The target is an ADP-ribosyl cyclase/cyclic ADP-ribose hydrolase from Vitis, the grapevine genus, and the sequence shown may be one domain of a longer protein. The binder is a minibinder of 85 residues, changed by a few swaps at a time, with each variant compared with the running best, meaning the best design so far.

The target sequence is: MASTSNPKRPSSSSNSKWRYDVVLSFRGEDTRNNFTSHLYKALDHANIETFIDDEGLPRGEEIAPELLKAIEGSRIALIVFSKTYAHSKWCLDELVKIMECEKEKGQQVFPIFYHVEPSEVRNQTGIYGEAFNNHERNADEEKKKKKIEQWRTALRKAGNLSGFPLQDR

The starting binder sequence is: MSRRERRSERLLRRILRRVAERIERFDGRESVVIDLPIGRALSEEEGIVPVVVALYALVRGRSLVPRKVREDGTVVERWVVRPRQ

Modelled complex:
Amino acid sequence: MASTSNPKRPSSSSNSKWRYDVVLSFRGEDTRNNFTSHLYKALDHANIETFIDDEGLPRGEEIAPELLKAIEGSRIALIVFSKTYAHSKWCLDELVKIMECEKEKGQQVFPIFYHVEPSEVRNQTGIYGEAFNNHERNADEEKKKKKIEQWRTALRKAGNLSGFPLQDR
Amino acid sequence: MSRRERRSERLLRRILRRVAERIERFDGRESVVIDLPIGRALSEEEGIVPVVVALYALVRGRSLVPRKVREDGTVVERWVVRPRQ
């Protein structure tokens, strides 16, 4: 379920057309009940209007309309790159859309490298490489191969952004 | 909510209030150093506050830039809220 109660007080920024300050993109299996939940609460305490996707809601092969509107309507996209983020075709589809909004609308994008190295994301190596081996093994049409290239391009771009590495040392 | 969680929440609110005051002080003419290192990883507990501070600055229309800052006799790179021009 979307985290915002409607209506909320207007943002302290100008009369922006942004529906949210932040949209979170994350792999629920990895972080929903720990890091991402804590991050969401902290953003809420700072009065940062944040959309959080509920992976428990049914959705088809397309990005859910509410999530799509949140991505398009957020000032900032905050991406939690976790261990199995790239195993999720839905996460990768979200990422492609985020990077399109960054390019076309100037949406700011901030990656958090959560127990993954930025180079693993950028170059699709390590566990991200394993995810793509699986995606490519299952790609038997030119359309599916083109989609995989879109995912790789989005990860390369996002992995080159200055981000926030979080991991035990 | 546990005692540890309540304590962490109170600290978060206090830190955010102090940072918000610095970001808005003097019409934003001073830089604000965010405790978010560049090129070094933080633990997840250490990283939430600096990430929220960075996002707060961005929501308020400020910019973040990397800057070299001296800490404990060493020079490190951190994100800094750029002063308004």

The site on the target is largely hydrophobic, with polar groups among the greasy ones. Its helical part supplies Phe35, His38, Leu39, Lys41, Ala42, Leu43, His45 and Ala46. Beside it, strands contribute Val22, Ile76, Leu78, Phe110, Ile112 and Tyr114. A loop running from Phe164 to Arg169 forms another edge. Both the structures and the outcomes described here were computed, not measured, and real binding may differ.

In the starting model, the binder met this surface mainly with two helices. On the first, Leu12 packed against the target's Ala42 and Arg13 reached His45. On the second, Ile48, Val51, Val52, Leu55 and Leu58 formed a hydrophobic row over the target's helix and strands. The loop before that second helix ran alongside target residues Pro165 and Gln167, where the backbone of binder Leu42 formed hydrogen bonds with the target's backbone.

The first variant carried E44W, at the start of the binder's second helix. The E44W change seems to do nothing, by the model's prediction, and the running best stayed as it was. Glu44 had packed on the target's Phe35 and Tyr114 and hydrogen-bonded to Tyr114. Trp44 gave up those contacts and packed on His38 instead. Perhaps the aromatic contact made up for the lost hydrogen bond.

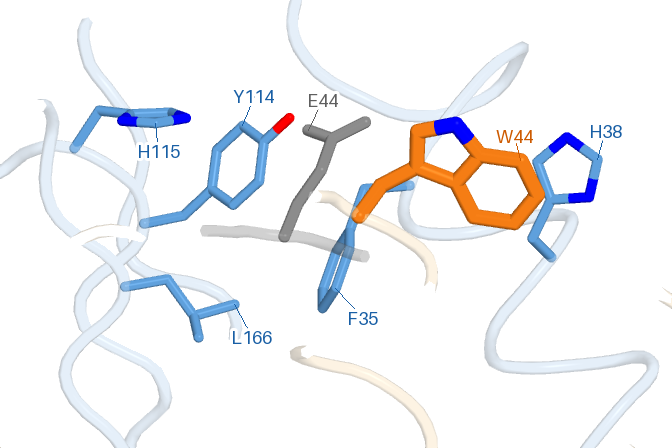
Close-up of E44W, with the old side chain in gray, the new one in orange and target residues including Phe35, His38 and Tyr114 in blue. Throughout, dashed lines are the polar contacts of just the one model drawn; only those that persist from model to model count as bonds in the text.

The next variant was E44N + P50W, both on the second helix. For this pair, we'd expect binding to be stronger than the running best's, so it became the new running best. Asn44 still packed on the target's Phe35, but its hydrogen bond went to His115 instead of Tyr114. Pro50 had made no steady contact, and Trp50 only grazed Phe164. Shedding the charge of Glu44 is not enough to explain the gain, since Trp44 had shed it too, and because the swaps came together neither can be given the credit.

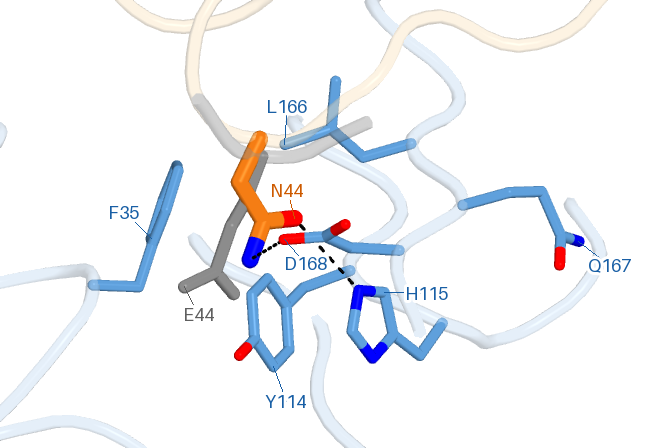
Close-up of E44N, with target residues Phe35, Tyr114 and His115 among those drawn.

The next variant was V51I, in the middle of the second helix. Given V51I, the model would expect binding that is essentially unaltered, and the swap was not kept. Val51 already packed on the target's Leu39, Leu78, Ile112 and Phe164, and Ile51 touched the same four. Both side chains are branched and hydrophobic, so the extra carbon probably added little.

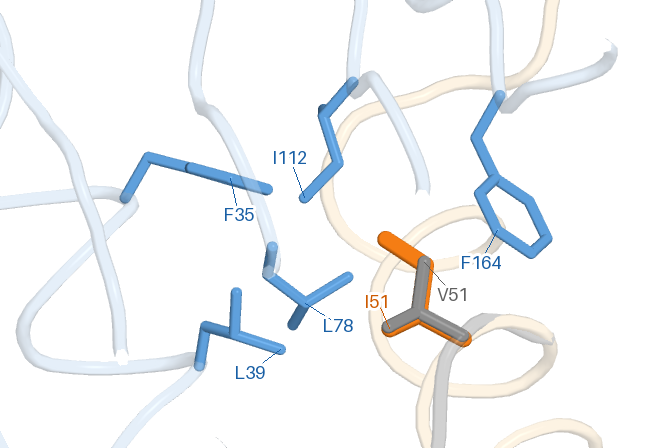
Close-up of V51I, with target residues Leu39, Leu78, Ile112 and Phe164 among those drawn.

Next came L55Y, one turn further along the same helix. When introduced into this binder, L55Y is predicted to impair binding to the target severely, and the running best was retained. Leu55 had packed on the target's Val22, Leu43 and Ile76. With Tyr55 the model no longer placed the binder with confidence, so no new contacts can be read. A plausible inference is that this greasy spot has no room for a bulkier side chain with a polar hydroxyl.

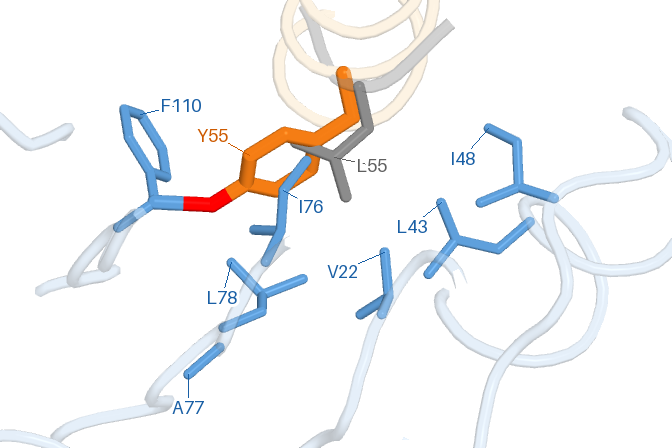
Close-up of L55Y, with target residues Val22, Leu43, Ile76 and Phe110 among those drawn.

The following variant was L58I, near the far end of the second helix. After L58I, the binder is predicted to bind tighter, and the swap was carried forward. Leu58 had packed on the target's Ile76 and Phe110, and Ile58 packed on the same pair. The two side chains are equally greasy and differ only in shape, so the listed contacts do not explain the gain.

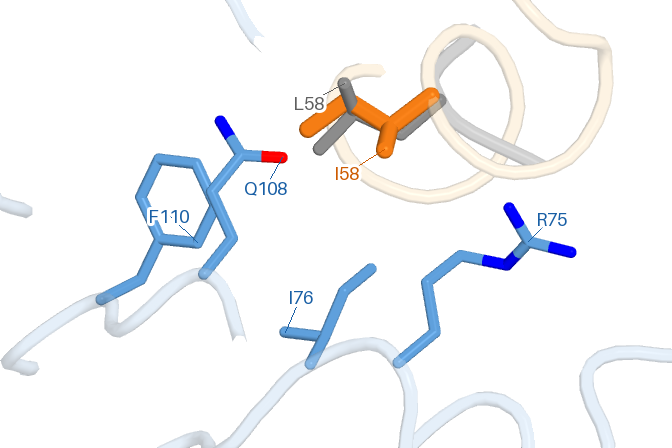
Close-up of L58I, with target residues Arg75, Ile76, Gln108 and Phe110 drawn.

The next variant was L42S + I58L, the second swap restoring the starting residue. If L42S + I58L is tested, it should come out behind the running best, which therefore stood. In the loop, Leu42 had packed on the target's Leu166 while its backbone hydrogen-bonded with Pro165 and Gln167. Ser42 kept no steady contact, as might be expected of a small, polar side chain. Leu58 touched Ile76 and Phe110, just as Ile58 had. The loss of Leu42 looks costly, but the swaps were not separated, and undoing L58I may account for part of the drop.

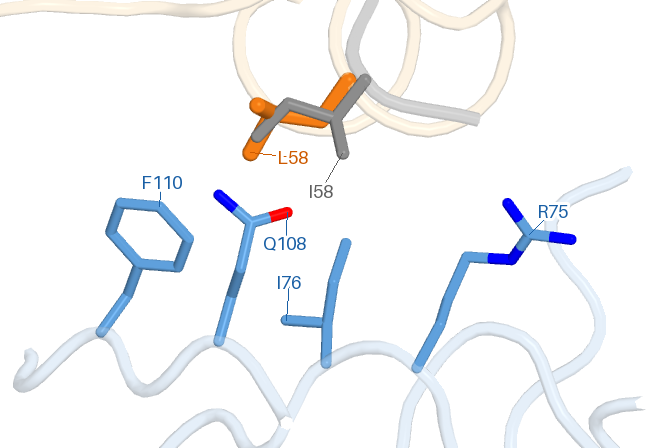
Close-up of I58L, with target residues Arg75, Ile76, Gln108 and Phe110 drawn.

Next was A54R, on the second helix. The A54R change seems to help, according to the prediction, and it joined the running best. Ala54 had scarcely reached the target's Phe164, whereas Arg54 packed on both Phe110 and Phe164. The longer side chain probably covers more of this aromatic patch. Elsewhere, Ser8 on the first helix now hydrogen-bonded to the target's His38 through both backbone and side chain, and Leu11 packed on the same histidine.

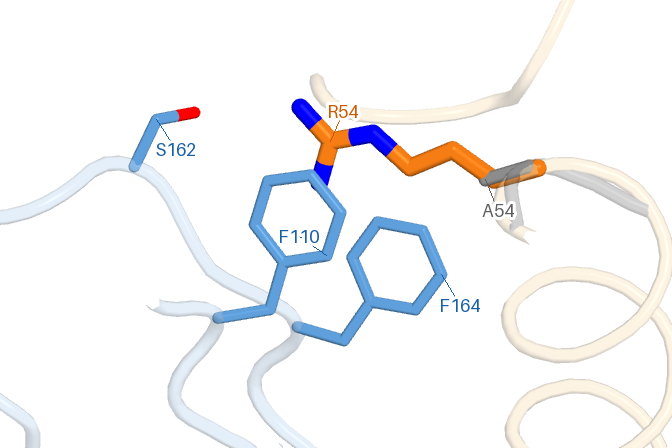
Close-up of A54R, with target residues Phe110, Ser162 and Phe164 drawn.

The next variant was W50P + R84P, the first on the second helix and the second near the end of the chain. For the W50P + R84P variant, we'd expect binding to be far weaker than the running best's, and neither swap was kept. Trp50 had lightly touched the target's Phe164, and Arg84 had made no steady contact. The model gave no trustworthy placement for the variant, so its contacts say nothing about the cause. Proline can disturb a helix, but the starting design also had Pro50, and the two swaps were not tried apart.

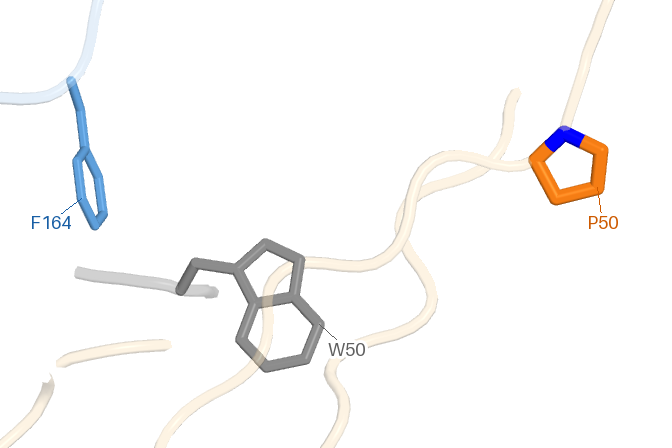
Close-up of W50P, with the variant laid onto the earlier design's pose and target residue Phe164 drawn.

Position 44 was then changed again, with N44K. Given N44K, the model would expect binding that is unaltered overall, and Asn44 was retained. Asn44 had packed on the target's Phe35 and hydrogen-bonded to His115. Lys44 left both and packed on Asp168, where opposite charges may attract. The whole binder shifted: Trp50 gained contact with Pro165 and Leu166, while Ser8 and Leu11 lost theirs with His38. These gains and losses may roughly cancel.

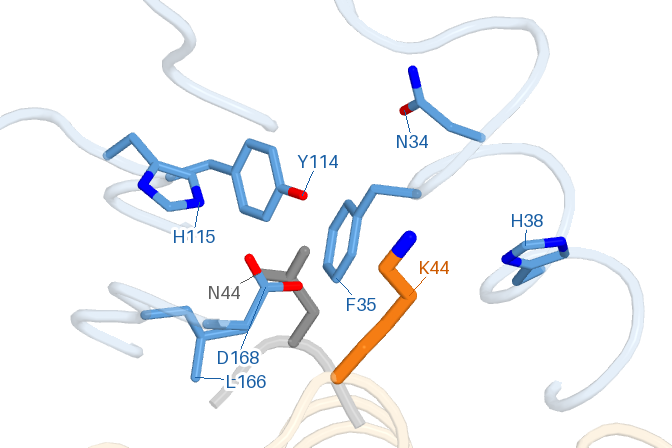
Close-up of N44K, with target residues Phe35, His115 and Asp168 among those drawn.

The next variant was V52Y, on the second helix where it faces the target's helix. When introduced into this binder, V52Y is predicted to impair binding to the target severely, so the running best did not change. Val52 had packed on the target's Ala42 and Leu43. Tyr52 kept Ala42, lost Leu43 and gained Ala46, while Ser8 and Leu11 both lost His38. A new salt bridge from binder Glu9 to the target's Lys41 did not make up for this. Tyrosine may simply be too large for the space valine filled.

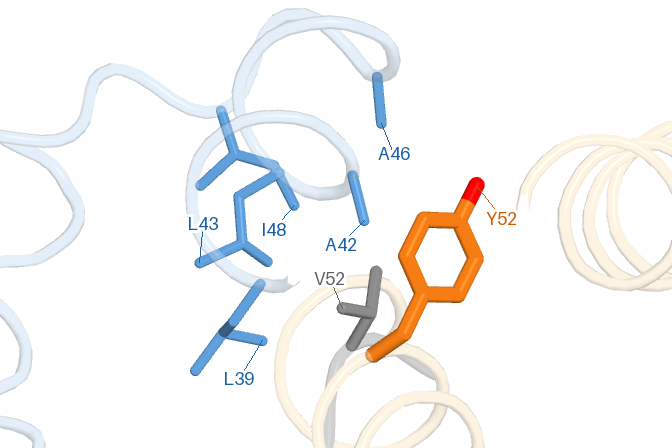
Close-up of V52Y, with target residues Ala42, Leu43 and Ala46 among those drawn.

Next came S8Q, on the first helix. After S8Q, the binder is predicted to bind as before, and Ser8 stayed. Ser8 had hydrogen-bonded to the target's His38 through both its backbone and its side chain. Gln8 kept a side-chain hydrogen bond and also packed on the histidine. Both residues are polar and uncharged, which fits the even result.

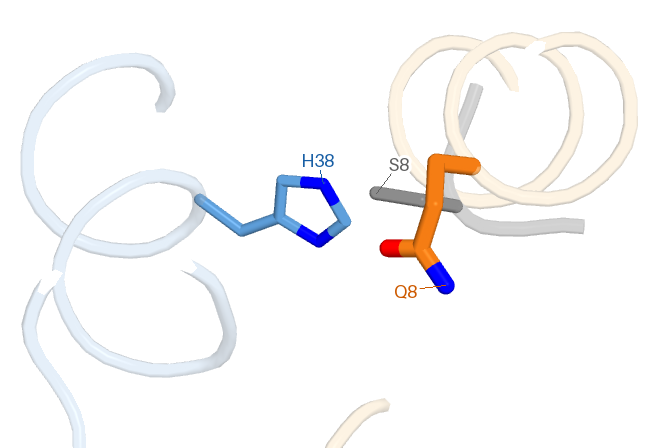
Close-up of S8Q, with target residue His38 drawn.

The following variant was L12A + V52L, one swap on each helix. If L12A + V52L is tested, it should come out far behind the running best, which was kept. Leu12 had packed on the target's His38 and Lys41, but the shorter Ala12 reached nothing steadily. Leu52 held on to Leu43 and lost Ala42. Ser8's side-chain hydrogen bond to His38 and Leu11's packing there also disappeared. This pair alone cannot show which swap did the damage.

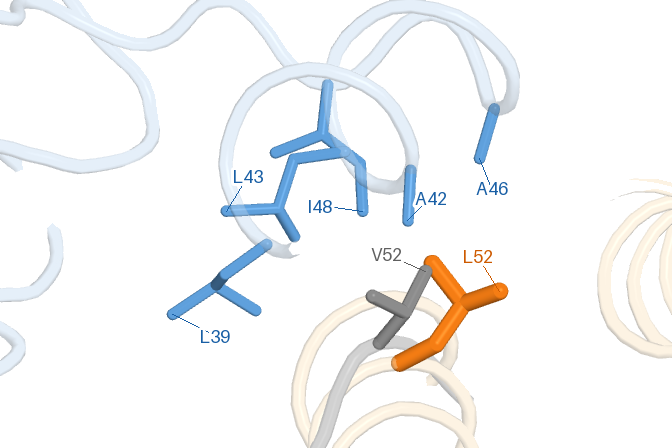
Close-up of V52L, with target residues Ala42, Leu43 and Ala46 among those drawn.

Next was A41L, in the loop leading into the second helix. The A41L change seems to hurt, and the predicted loss is large, so Ala41 remained. Ala41 had packed on the target's Gln167, and Leu41 packed on Pro165, Leu166 and Gln167. More local contact thus came with a worse outcome. Ser8 and Leu11 again lost His38, so the larger side chain may have pushed the binder out of its better position.

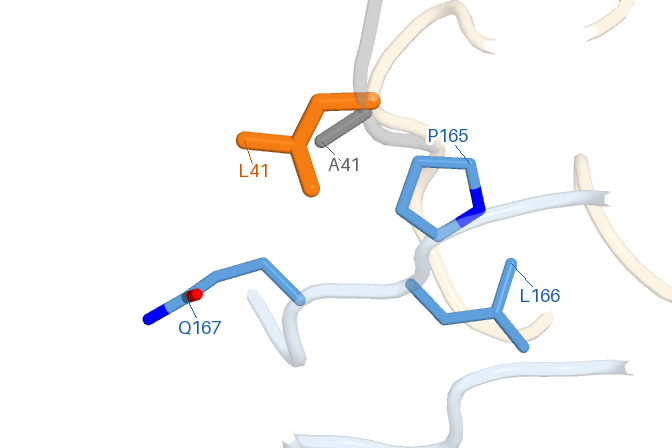
Close-up of A41L, with target residues Pro165, Leu166 and Gln167 drawn.

The next variant was N44Q. For the N44Q variant, we'd expect binding to be stronger than the running best's, and Gln44 was carried forward. Asn44 had packed on the target's Phe35 and hydrogen-bonded to His115. Gln44 kept Phe35 but hydrogen-bonded to His38, perhaps because its side chain is longer. Nearby, Leu36 packed on the target's Arg169, the backbone of Pro37 hydrogen-bonded to that arginine, and Leu42's backbone pairing moved to Leu166.

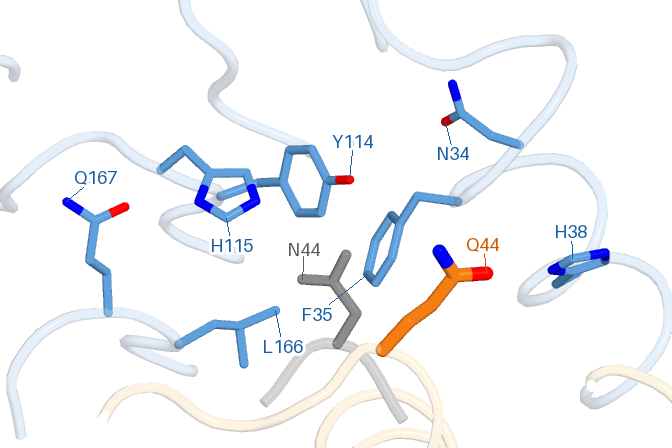
Close-up of N44Q, with target residues Phe35, His38 and His115 among those drawn.

The next variant was L12N, on the first helix. Given L12N, the model would expect binding that is greatly diminished, and Leu12 was kept. Leu12 had packed on the target's His38 and Lys41, while Asn12 made no steady contact. Ser8 and Leu11 lost His38, and Leu16 lost Ala42. A polar side chain probably cannot replace leucine's greasy contact here.

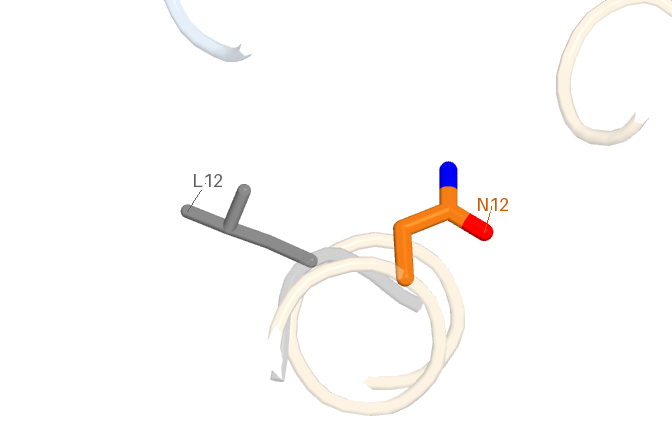
Close-up of L12N, with the old binder laid onto the new pose and no target residue close enough to be drawn.

The best design overall was therefore the one carrying E44Q + P50W + A54R + L58I relative to the start, and its predicted binding is far stronger than the starting design's.

The sequence of that design is: MSRRERRSERLLRRILRRVAERIERFDGRESVVIDLPIGRALSQEEGIVWVVVRLYAIVRGRSLVPRKVREDGTVVERWVVRPRQ

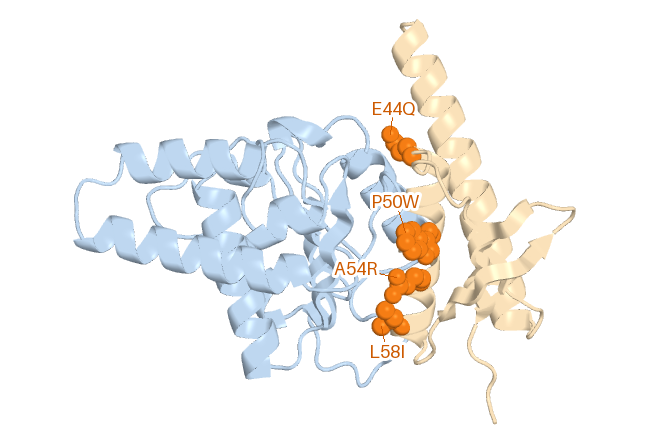
The whole final complex, with the target in pale blue, the binder in pale orange and the side chains that differ from the start shown as orange spheres.

What this target wants, as far as the predictions go, is a hydrophobic core held by two helices. Leu55 lies over the strands, and tyrosine there was heavily penalized. Position 58 favors isoleucine over leucine, though the contacts do not say why, and position 51 accepts valine or isoleucine. Val52 fits against the target's Ala42 and Leu43, and tyrosine is best avoided; leucine was tried only alongside L12A, so its own effect is unknown. On the first helix, Leu12 should stay greasy, since asparagine alone was predicted to cost a great deal, while position 8 accepts serine or glutamine near His38.

Around that core, the needs are more specific. Position 44 tolerates many side chains, but the predictions favor glutamine, which is uncharged, touches Phe35 and can hydrogen-bond. Arginine at 54 is favored over alanine beside Phe164. Tryptophan at 50 is a reasonable choice near the same loop, but it was only ever gained or lost together with another swap. In the binder's own loop, Ala41 should stay small, and Leu42 is probably worth keeping, although its loss was never tested alone. A41L adds one more caution: extra contact at one position is no gain if the rest of the binder loses its place.